# A nanobody against a Calothrix carrier domain

The target, a carrier domain-containing protein from Calothrix: MNNLKTMNTIKTIFSDLGIPNNLLHKDNFLRKDLQLDSTETVEVALALKRQLGINMKLETSYDITLGQLCELVETSMLENIKNSS

The starting nanobody: QVQLVESGGGLVQAGDSLTLSCAASGRTSSIYIMGWFRQHPGKEREFVASIKLNSIRIYYADSVKGRFTISRDDVKNMVYLQMNSLKPEDTAVYYCAAKGPGFYPWREELYDYWGQGTQVTVSS

Structure prediction before any mutation:
């Protein structure tokens, strides 16, 4: 898996939104550790759509880590490639 | 409705320190970010610093990094701006402001509540 390229892209998106780089570790939770509010969660989803062309629902009842977000992003990008061909 | 009241402004000499305070009252549960902006004479207002409440997320303008420190007392709904190594170019009216949820704490148009401002004057 090329998680490193996807993770670095996600870290750049978060950094551009204003999240300090020292918080951007794969084991950190989006809500608990990065302390995203619900509006920020929507803004992340919009940034992912803008930069990667994916549509994600991130407003869920449970928290996920940055690493788990990376896995969901990779899955969504692979699905877009399949559906566009 | 949220009311913001700044205090602690004044006249100091270059190299001095000064602490600004901002008290928030009213319906403070709607506030996610408190920040400081400043307006130099004849210029547009500019971002200084902000803190996301109940959080570790803090932002500074490049011009104040290393000299200014923002902090909070979440129990009292107070935010402080410790200004060290003051320079004449820090002379401005300093405004406390408060914002709801979301990113972009440096964008003044996203702040719904503003204090009256407090004058800081740094003589050379």
């Amino acid at each position: 898996m090329n998680n490193l390229k996807t993770m670095n892209t996600i870290k750049t998106i978060f950094s551009d939104l204003g999240i300090p780089n020292n918080l951007l570790h794969k084991d950190n939770f989006l809500r608990k550790d990065l302390q995203l509010d619900s509006t920020e969660t929507v803004e992340v989803a919009l940034a992912l759509k803008r930069q990667l062309g994916i549509n994600m629902k991130l407003e869920t009842s449970y928290d996920i880590t940055l690493g788990q977000l990376c896995e969901l992003v990779e899955t969504s990008m692979l699905e877009n490639i399949k559906n566009s061909s | 409705q949220v009311q913001l009241v700044e205090s602690g402004g004044g006249l100091v000499q270059a190299g001095d320190s000064l602490t600004l305070s901002c008290a928030a009252s009213g319906r403070t549960s709607s506030i996610y970010i408190m920040g400081w902006f400043r307006q130099h004479p004849g210029k547009e207002r500019e971002f200084v610093a902000s803190i996301k409440l109940n959080s570790i997320r803090i932002y500074y303008a490049d011009s104040v990094k290393g000299r200014f420190t923002i902090s909070r007392d979440d129990v009292k709904n107070m935010v402080y701006l410790q200004m060290n190594s003051l320079k004449p170019e820090d002379t401005a009216v300093y405004y406390c402001a408060a914002k709801g949820p979301g990113f972009y704490p440096w964008r003044e148009e996203l702040y719904d509540y503003w204090g009256q401002g407090t004058q800081v004057t740094v003589s050379s």

The site combines the target's helical Leu17, Thr39, Glu40, Glu43 and Val44 with loop residues Gly18, Ile19 and Gln35 to Asp37. The nanobody meets this acidic, partly hydrophobic surface mainly through CDR2 and CDR3.

Every structure here, and every gain or loss in binding, is computed rather than measured. Numbering is sequential along each chain, not by an antibody scheme. Mutations are always in the binder, and each trial is compared with the working design, initially the starting nanobody.

## Around the target's Asp37 and Glu40

Trial 1 changes Lys52 to Arg, Ile56 to Lys and Tyr104 to Met. Lys52 forms salt bridges with target Asp37 and Glu40, Ile56 contacts Leu23 and Gln35, and Tyr104 rests on Leu17. Is the variant a stronger or weaker binder?

Result: Much weaker, by prediction, with no reliable placement on the target. Adding positive charge is evidently not enough, even on an acidic surface.

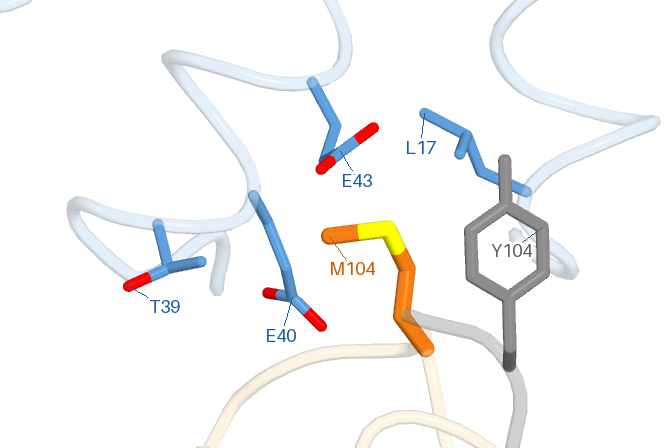
Tyr104 to Met near target Leu17, Thr39, Glu40 and Glu43, with the old side chain gray, the new one orange and target residues blue. The close-ups each come from a single predicted structure, whose polar contacts are dashed; the description keeps to bonds found in a majority of the models.

Trial 2 changes Tyr32 to Gln in CDR1, where the ring lies against target Asp37. Does this favour binding or disfavour it?

Result: The prediction disfavours it. Gln32 finds no lasting partner, so the ring's packing seems to go unreplaced.

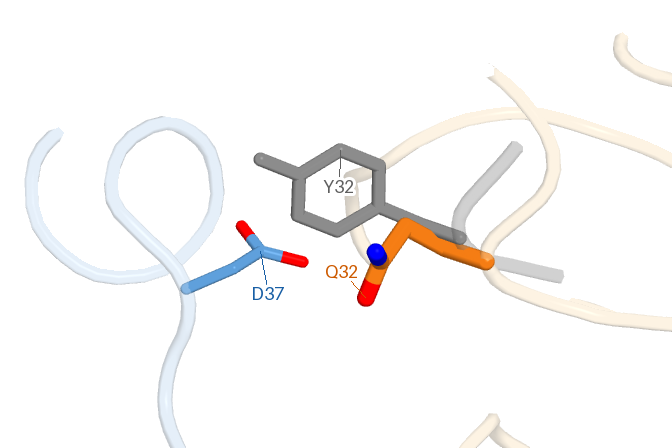
Tyr32 to Gln beside target Asp37.

Trial 3 changes Gly102 to Asn in CDR3. The glycine's backbone hydrogen-bonds to target Asp37. Does a side chain here hurt or help?

Result: It is predicted to hurt badly, leaving the binding pose uncertain. With its present neighbours, the loop may have trouble accommodating a side chain.

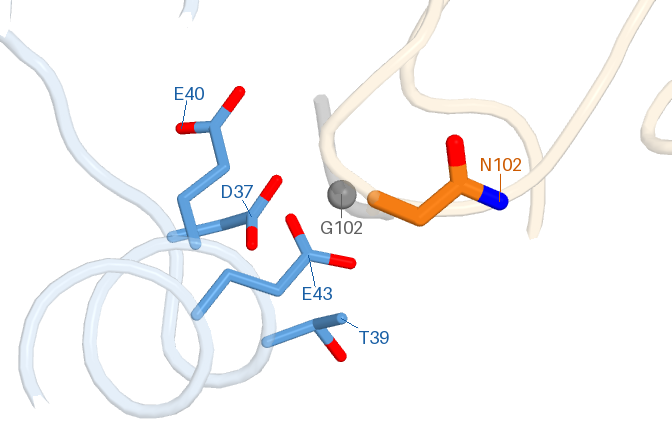
Gly102 to Asn, laid onto the earlier pose, near target Asp37, Thr39, Glu40 and Glu43.

Trial 4 changes Lys52 to Arg, Asn54 to Val and Pro101 to Met. Lys52 pairs with target Asp37 and Glu40, Asn54 grazes Gln35, and Pro101 sits against Asp37 and Thr39. Good idea or bad idea for binding?

Result: Bad idea; predicted affinity drops sharply and no dependable pose emerges. Arginine keeps the charge but changes its reach, though any of the three mutations could be responsible.

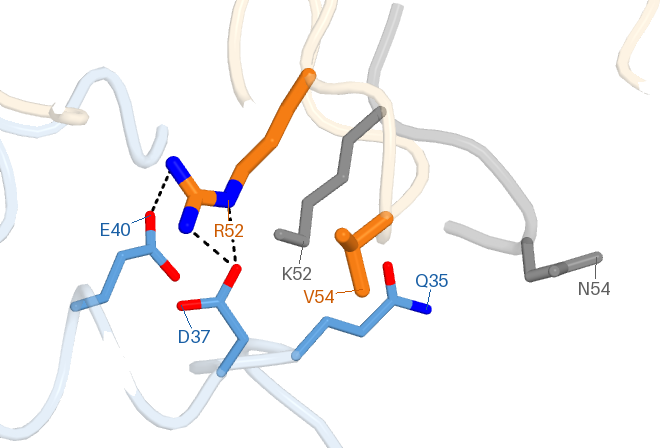
Lys52 to Arg and Asn54 to Val near target Gln35, Asp37 and Glu40.

## The hydrophobic patch and neighbouring loops

Trial 5 changes Tyr59 to Arg, Pro101 to His and Phe103 to Ala. Tyr59 hydrogen-bonds to the backbone of target Gly18, and Pro101 touches Asp37 and Thr39. Phe103 nestles among Leu17, Ile19, Leu36, Glu40, Glu43 and Val44. Is binding stronger or weaker?

Result: Far weaker in the model, with no trustworthy pose. Alanine cannot fill the ring's space, a plausible but unisolated cause.

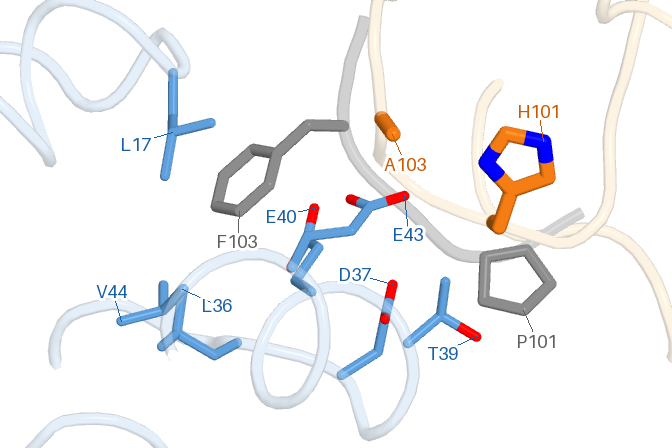
Phe103 to Ala and Pro101 to His, laid onto the earlier pose, near target Leu17, Leu36, Asp37, Thr39 and Val44.

Trial 6 changes Arg57 to Val, Phe103 to Asp and Trp106 to Leu. Arg57 touches target Ile19, hydrogen-bonds to Gln35's backbone and pairs with Glu40. Phe103 occupies the hydrophobic patch, and Trp106 covers Gly18. Do these mutations favour binding?

Result: They strongly disfavour predicted binding, and the pose is unresolved. Removing a positive charge while adding a negative one near the target's glutamates probably contributes.

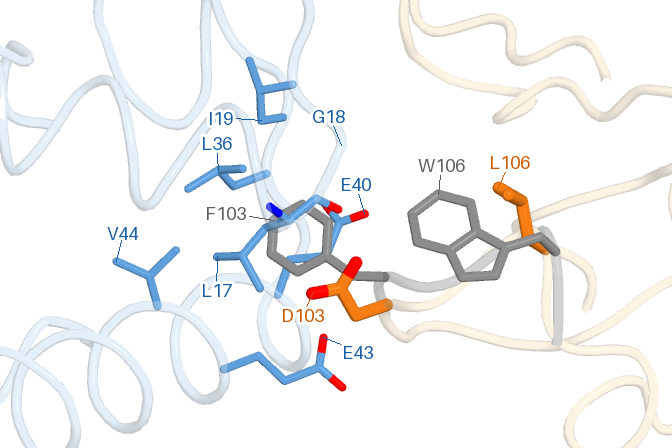
Phe103 to Asp and Trp106 to Leu, laid onto the earlier pose, near target Leu17, Gly18, Glu40 and Glu43.

Trial 7 changes Ser55 to Leu, Arg57 to Met and Trp106 to Leu. Ser55 hydrogen-bonds to target Gln35, Arg57 links Gln35 and Glu40, and Trp106 lies on Gly18. Does the set hurt or help?

Result: It is expected to hurt greatly, and the binder has no convincing position. These nonpolar side chains cannot reproduce the old hydrogen bonds or salt bridge, which may explain the loss.

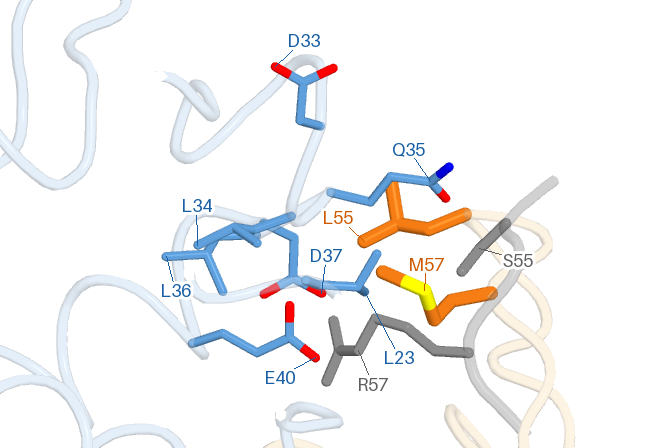
Arg57 to Met and Ser55 to Leu near target Leu34, Gln35, Asp37 and Glu40.

Trial 8 changes Ile56 to Leu. Ile56 leans on target Leu23 and hydrogen-bonds to Gln35 through its backbone. Is this small swap a good idea?

Result: No; computed binding falls steeply and the pose becomes doubtful. The contacts do not explain so large an effect from an isomer.

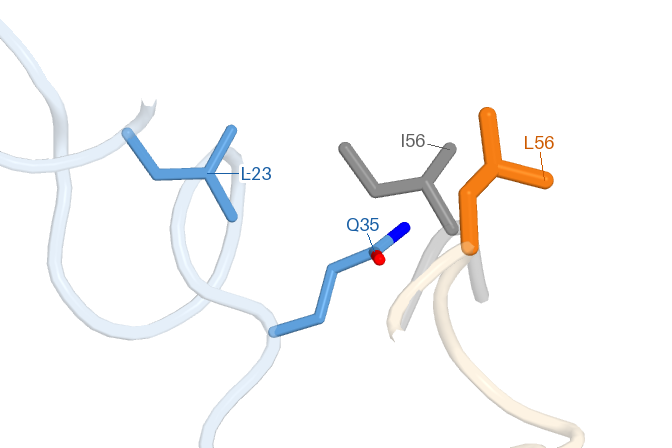
Ile56 to Leu, laid onto the earlier pose, beside target Leu23 and Gln35.

## CDR1 and CDR3 beside the acidic helix

Trial 9 changes Pro101 to Ser, replacing a ring that rests on target Asp37 and Thr39. Is the variant stronger or weaker?

Result: Weaker, as predicted, and without a reliable pose. Proline's packing or rigidity may support this arrangement of the loop.

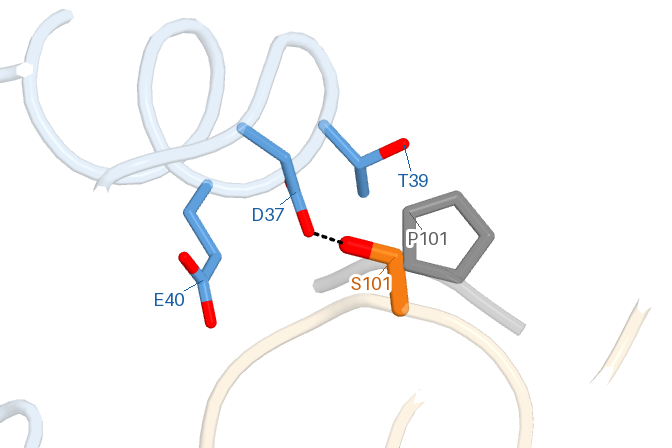
Pro101 to Ser near target Asp37, Thr39 and Glu40.

Trial 10 changes Gly102 to Ser, at the backbone hydrogen bond to target Asp37. Does a small side chain favour binding or disfavour it?

Result: It heavily disfavours modelled binding, leaving the placement unclear. Like asparagine, serine seems to fit poorly in these surroundings.

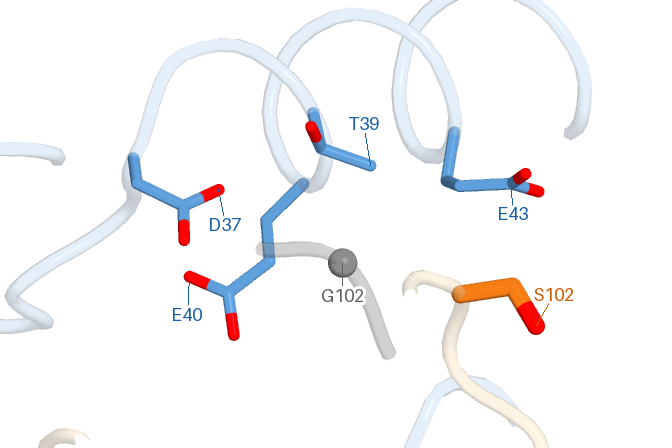
Gly102 to Ser near target Asp37, Thr39, Glu40 and Glu43.

Trial 11 changes Tyr32 to Arg, exchanging the ring against target Asp37 for a positive charge. Does that hurt or help?

Result: It hurts predicted binding. No credible pose shows a salt bridge, so a nearby acid does not guarantee that arginine will pay off.

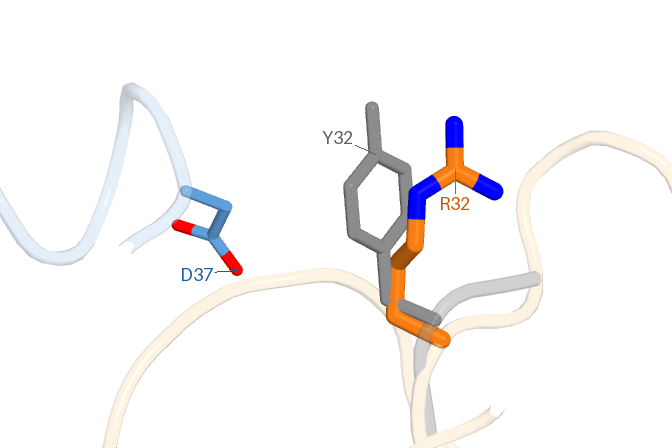
Tyr32 to Arg beside target Asp37.

Trial 12 changes Ile56 to Trp, Tyr59 to Thr and Phe103 to Tyr. Ile56 contacts target Leu23 and Gln35, Tyr59 contacts Gly18, and Phe103 fills the patch around Leu17. Good idea or bad?

Result: Bad; expected affinity plunges, with no well-defined pose. A hydroxyl may suit the hydrophobic patch poorly, but the other mutations cloud that reading.

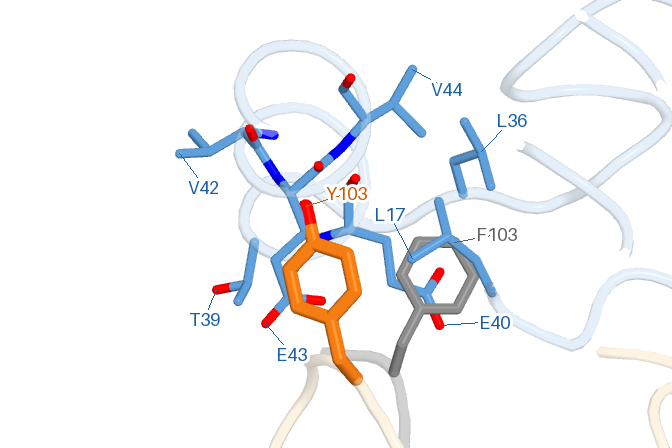
Phe103 to Tyr, laid onto the earlier pose, near target Leu17, Leu36, Glu43 and Val44.

Trial 13 changes Tyr32 to Gln, Tyr59 to Met and Gly102 to Asn. Tyr32 and Gly102 both contact target Asp37, while Tyr59 packs and hydrogen-bonds at Gly18. Is the combination stronger or weaker?

Result: Stronger, by prediction, and it becomes the working design. The nanobody shifts on the target. Asn102 lies against Glu40 and Glu43, hydrogen-bonding to Glu43 through both side chain and backbone. Gln32 only brushes Thr39, and Met59 brushes Gly18.

The binder's Arg57 gains a hydrogen bond to target Leu34's backbone, while Ser55 and Ile56 lose theirs to Gln35. Gln32 and Asn102 each lowered predicted binding alone, and Met59 is untested alone, so the credit belongs to the combination, probably through its new pose.

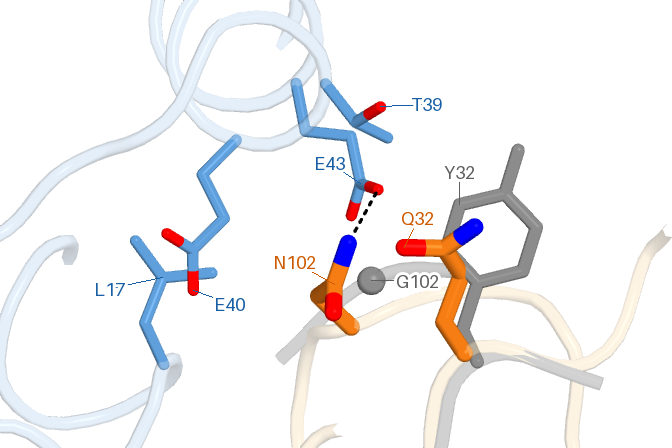
Gly102 to Asn and Tyr32 to Gln, with the old binder laid onto the new pose, near target Thr39, Glu40 and Glu43.

## Across the target's Asp16 and Glu43

Trial 14 changes Lys52 to Arg, Asn102 to Lys and Pro105 to Ser. Lys52 pairs with target Asp37, Asn102 hydrogen-bonds to Glu43, and Pro105 sits on Leu17. Does this favour binding or disfavour it?

Result: The model strongly disfavours it and cannot place the binder securely. Lysine complements glutamate in charge but may be too long to replace asparagine, although the trial does not isolate this.

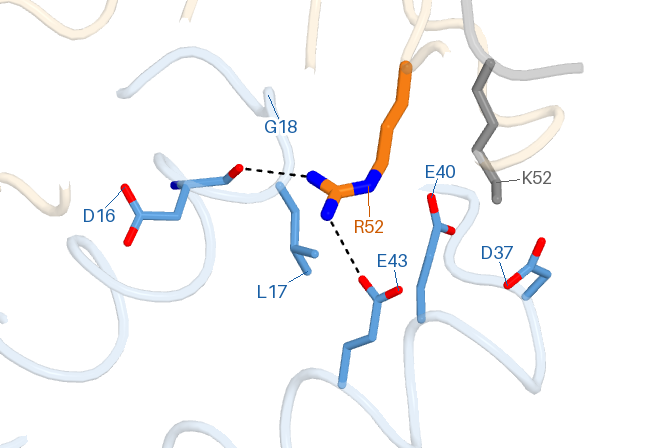
Lys52 to Arg near target Asp37, Glu40 and Glu43.

Trial 15 changes Arg57 to Gln, Pro101 to Ala and Tyr104 to Pro. Arg57 binds target Glu40 and the backbones of Leu34 and Gln35. Pro101 now only skims Glu43, and Tyr104 hydrogen-bonds to Asp16, including backbone to backbone. Do the mutations hurt or help?

Result: They hurt predicted binding severely, and the pose is uncertain. Glutamine lacks arginine's charge and proline lacks a backbone NH, so the binder may lose its hold in separate places.

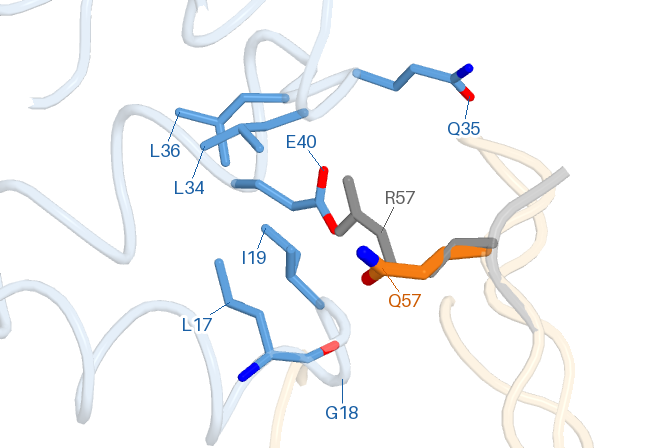
Arg57 to Gln, laid onto the earlier pose, near target Ile19, Leu34, Gln35 and Glu40.

Trial 16 changes Pro101 to Ser, where proline makes only glancing contact with target Glu43. Good idea or bad idea?

Result: Good idea; predicted affinity rises and Ser101 is carried forward. Serine's contact is just as light, so contacts do not explain the gain. Unlike in trial 9, proline has little packing to lose, and a more flexible loop may suit the shifted pose.

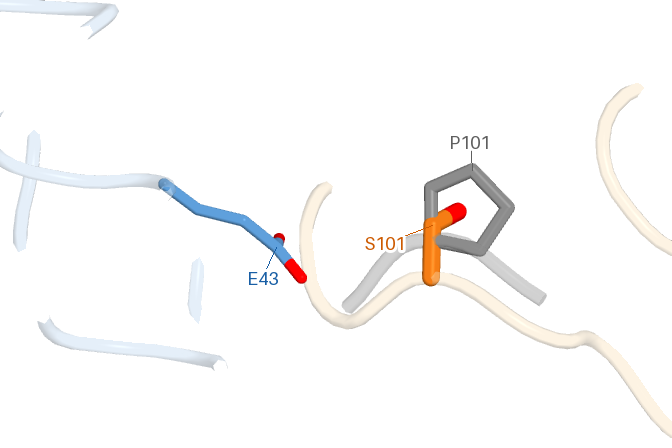
Pro101 to Ser beside target Glu43.

## The rim at Gln35 and Thr39

Trial 17 changes Ser55 to Gly in CDR2, where serine now scarcely reaches target Gln35. Is the variant stronger or weaker?

Result: Stronger in the model, so Gly55 joins the working design. It makes no steady contact itself, but the binder's Gln32 and Asn102 both gain hydrogen bonds to target Thr39. Glycine may let CDR2 relax and the binder seat more closely.

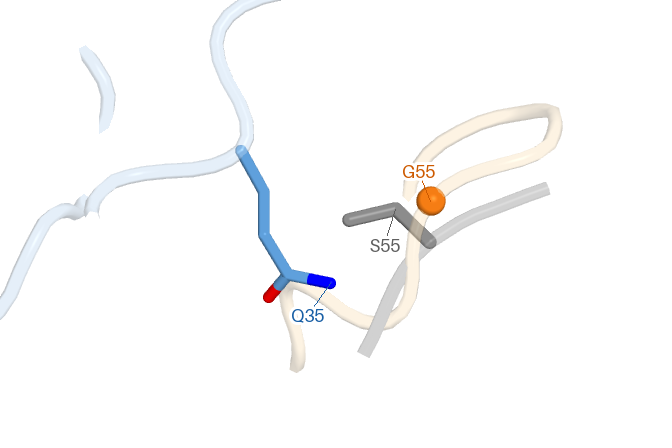
Ser55 to Gly beside target Gln35.

Trial 18 changes Asn102 to Tyr. The asparagine hydrogen-bonds to target Thr39 and Glu43 and lies against Glu40. Does a ring favour binding or disfavour it?

Result: It greatly disfavours predicted binding. Tyr102 touches Thr39 and Glu43 without hydrogen-bonding to either. Although the binder's Lys52 gains a bond to Thr39, Gln32 loses that partner and Phe103 leaves target Ala47. The ring's bulk probably disturbs the polar network.

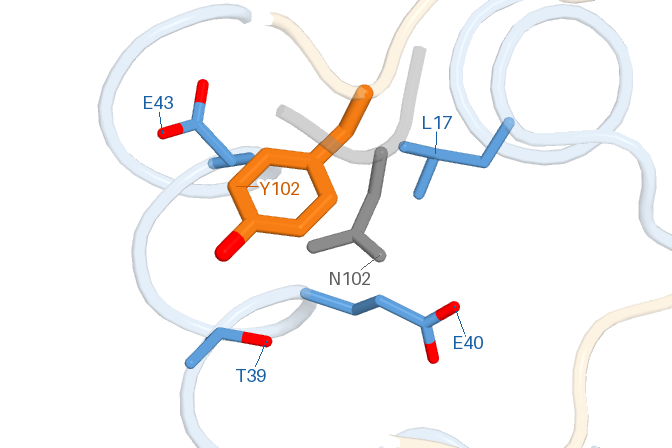
Asn102 to Tyr near target Leu17, Thr39, Glu40 and Glu43.

Trial 19 changes Asn102 to Gly, removing the side chain that links target Thr39 and Glu43. Does restoring the original residue hurt or help?

Result: It hurts computed binding badly. Gly102 merely grazes Glu40, the pose shifts, and the binder's Gln32 loses Thr39. Some starting contacts return, including Lys52's salt bridge with target Glu40 and Ile56's packing on Leu23. Asn102 therefore appears to hold the newer pose in place.

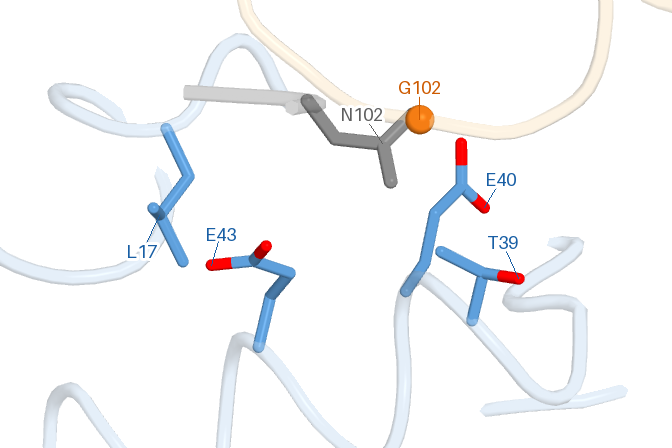
Asn102 to Gly near target Leu17, Thr39, Glu40 and Glu43.

## What the target wants

The best design comes from trial 17 and carries Tyr32 to Gln, Ser55 to Gly, Tyr59 to Met, Pro101 to Ser and Gly102 to Asn. It has a confidently modelled interface and is predicted to bind far better than the start.

Its sequence: QVQLVESGGGLVQAGDSLTLSCAASGRTSSIQIMGWFRQHPGKEREFVASIKLNGIRIMYADSVKGRFTISRDDVKNMVYLQMNSLKPEDTAVYYCAAKGSNFYPWREELYDYWGQGTQVTVSS

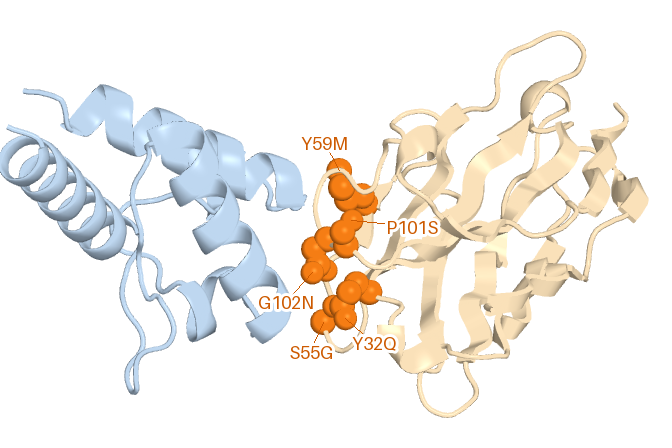
The final complex, with the target pale blue, the binder pale orange and side chains that differ from the start as orange spheres.

The predictions favour a compact amide at binder position 102, hydrogen-bonding to target Thr39 and Glu43, with Gln32 also engaging Thr39. Positions 55 and 101 contribute little direct contact and do better with glycine and serine in this pose, while Met59 rests on target Gly18.

The favoured design keeps positive side chains at Lys52 and Arg57, paired with target Asp37 and Glu40 respectively. Phe103 supplies a hydrophobic ring against Ile13, Leu17 and Ala47. Tyr104 hydrogen-bonds to Asp16, Pro105 covers Leu17 and Trp106 lies against Asp16. These residues change only in multiple mutations, so their individual importance is inferred.

The predictions argue against bulk or a missing side chain at 102 in this pose, against adding positive charge simply because the target is acidic, and against assuming that a swap like Ile56 to Leu is harmless. They also favour judging each mutation in context, since a residue that lowers predicted binding in one pose can raise it in another.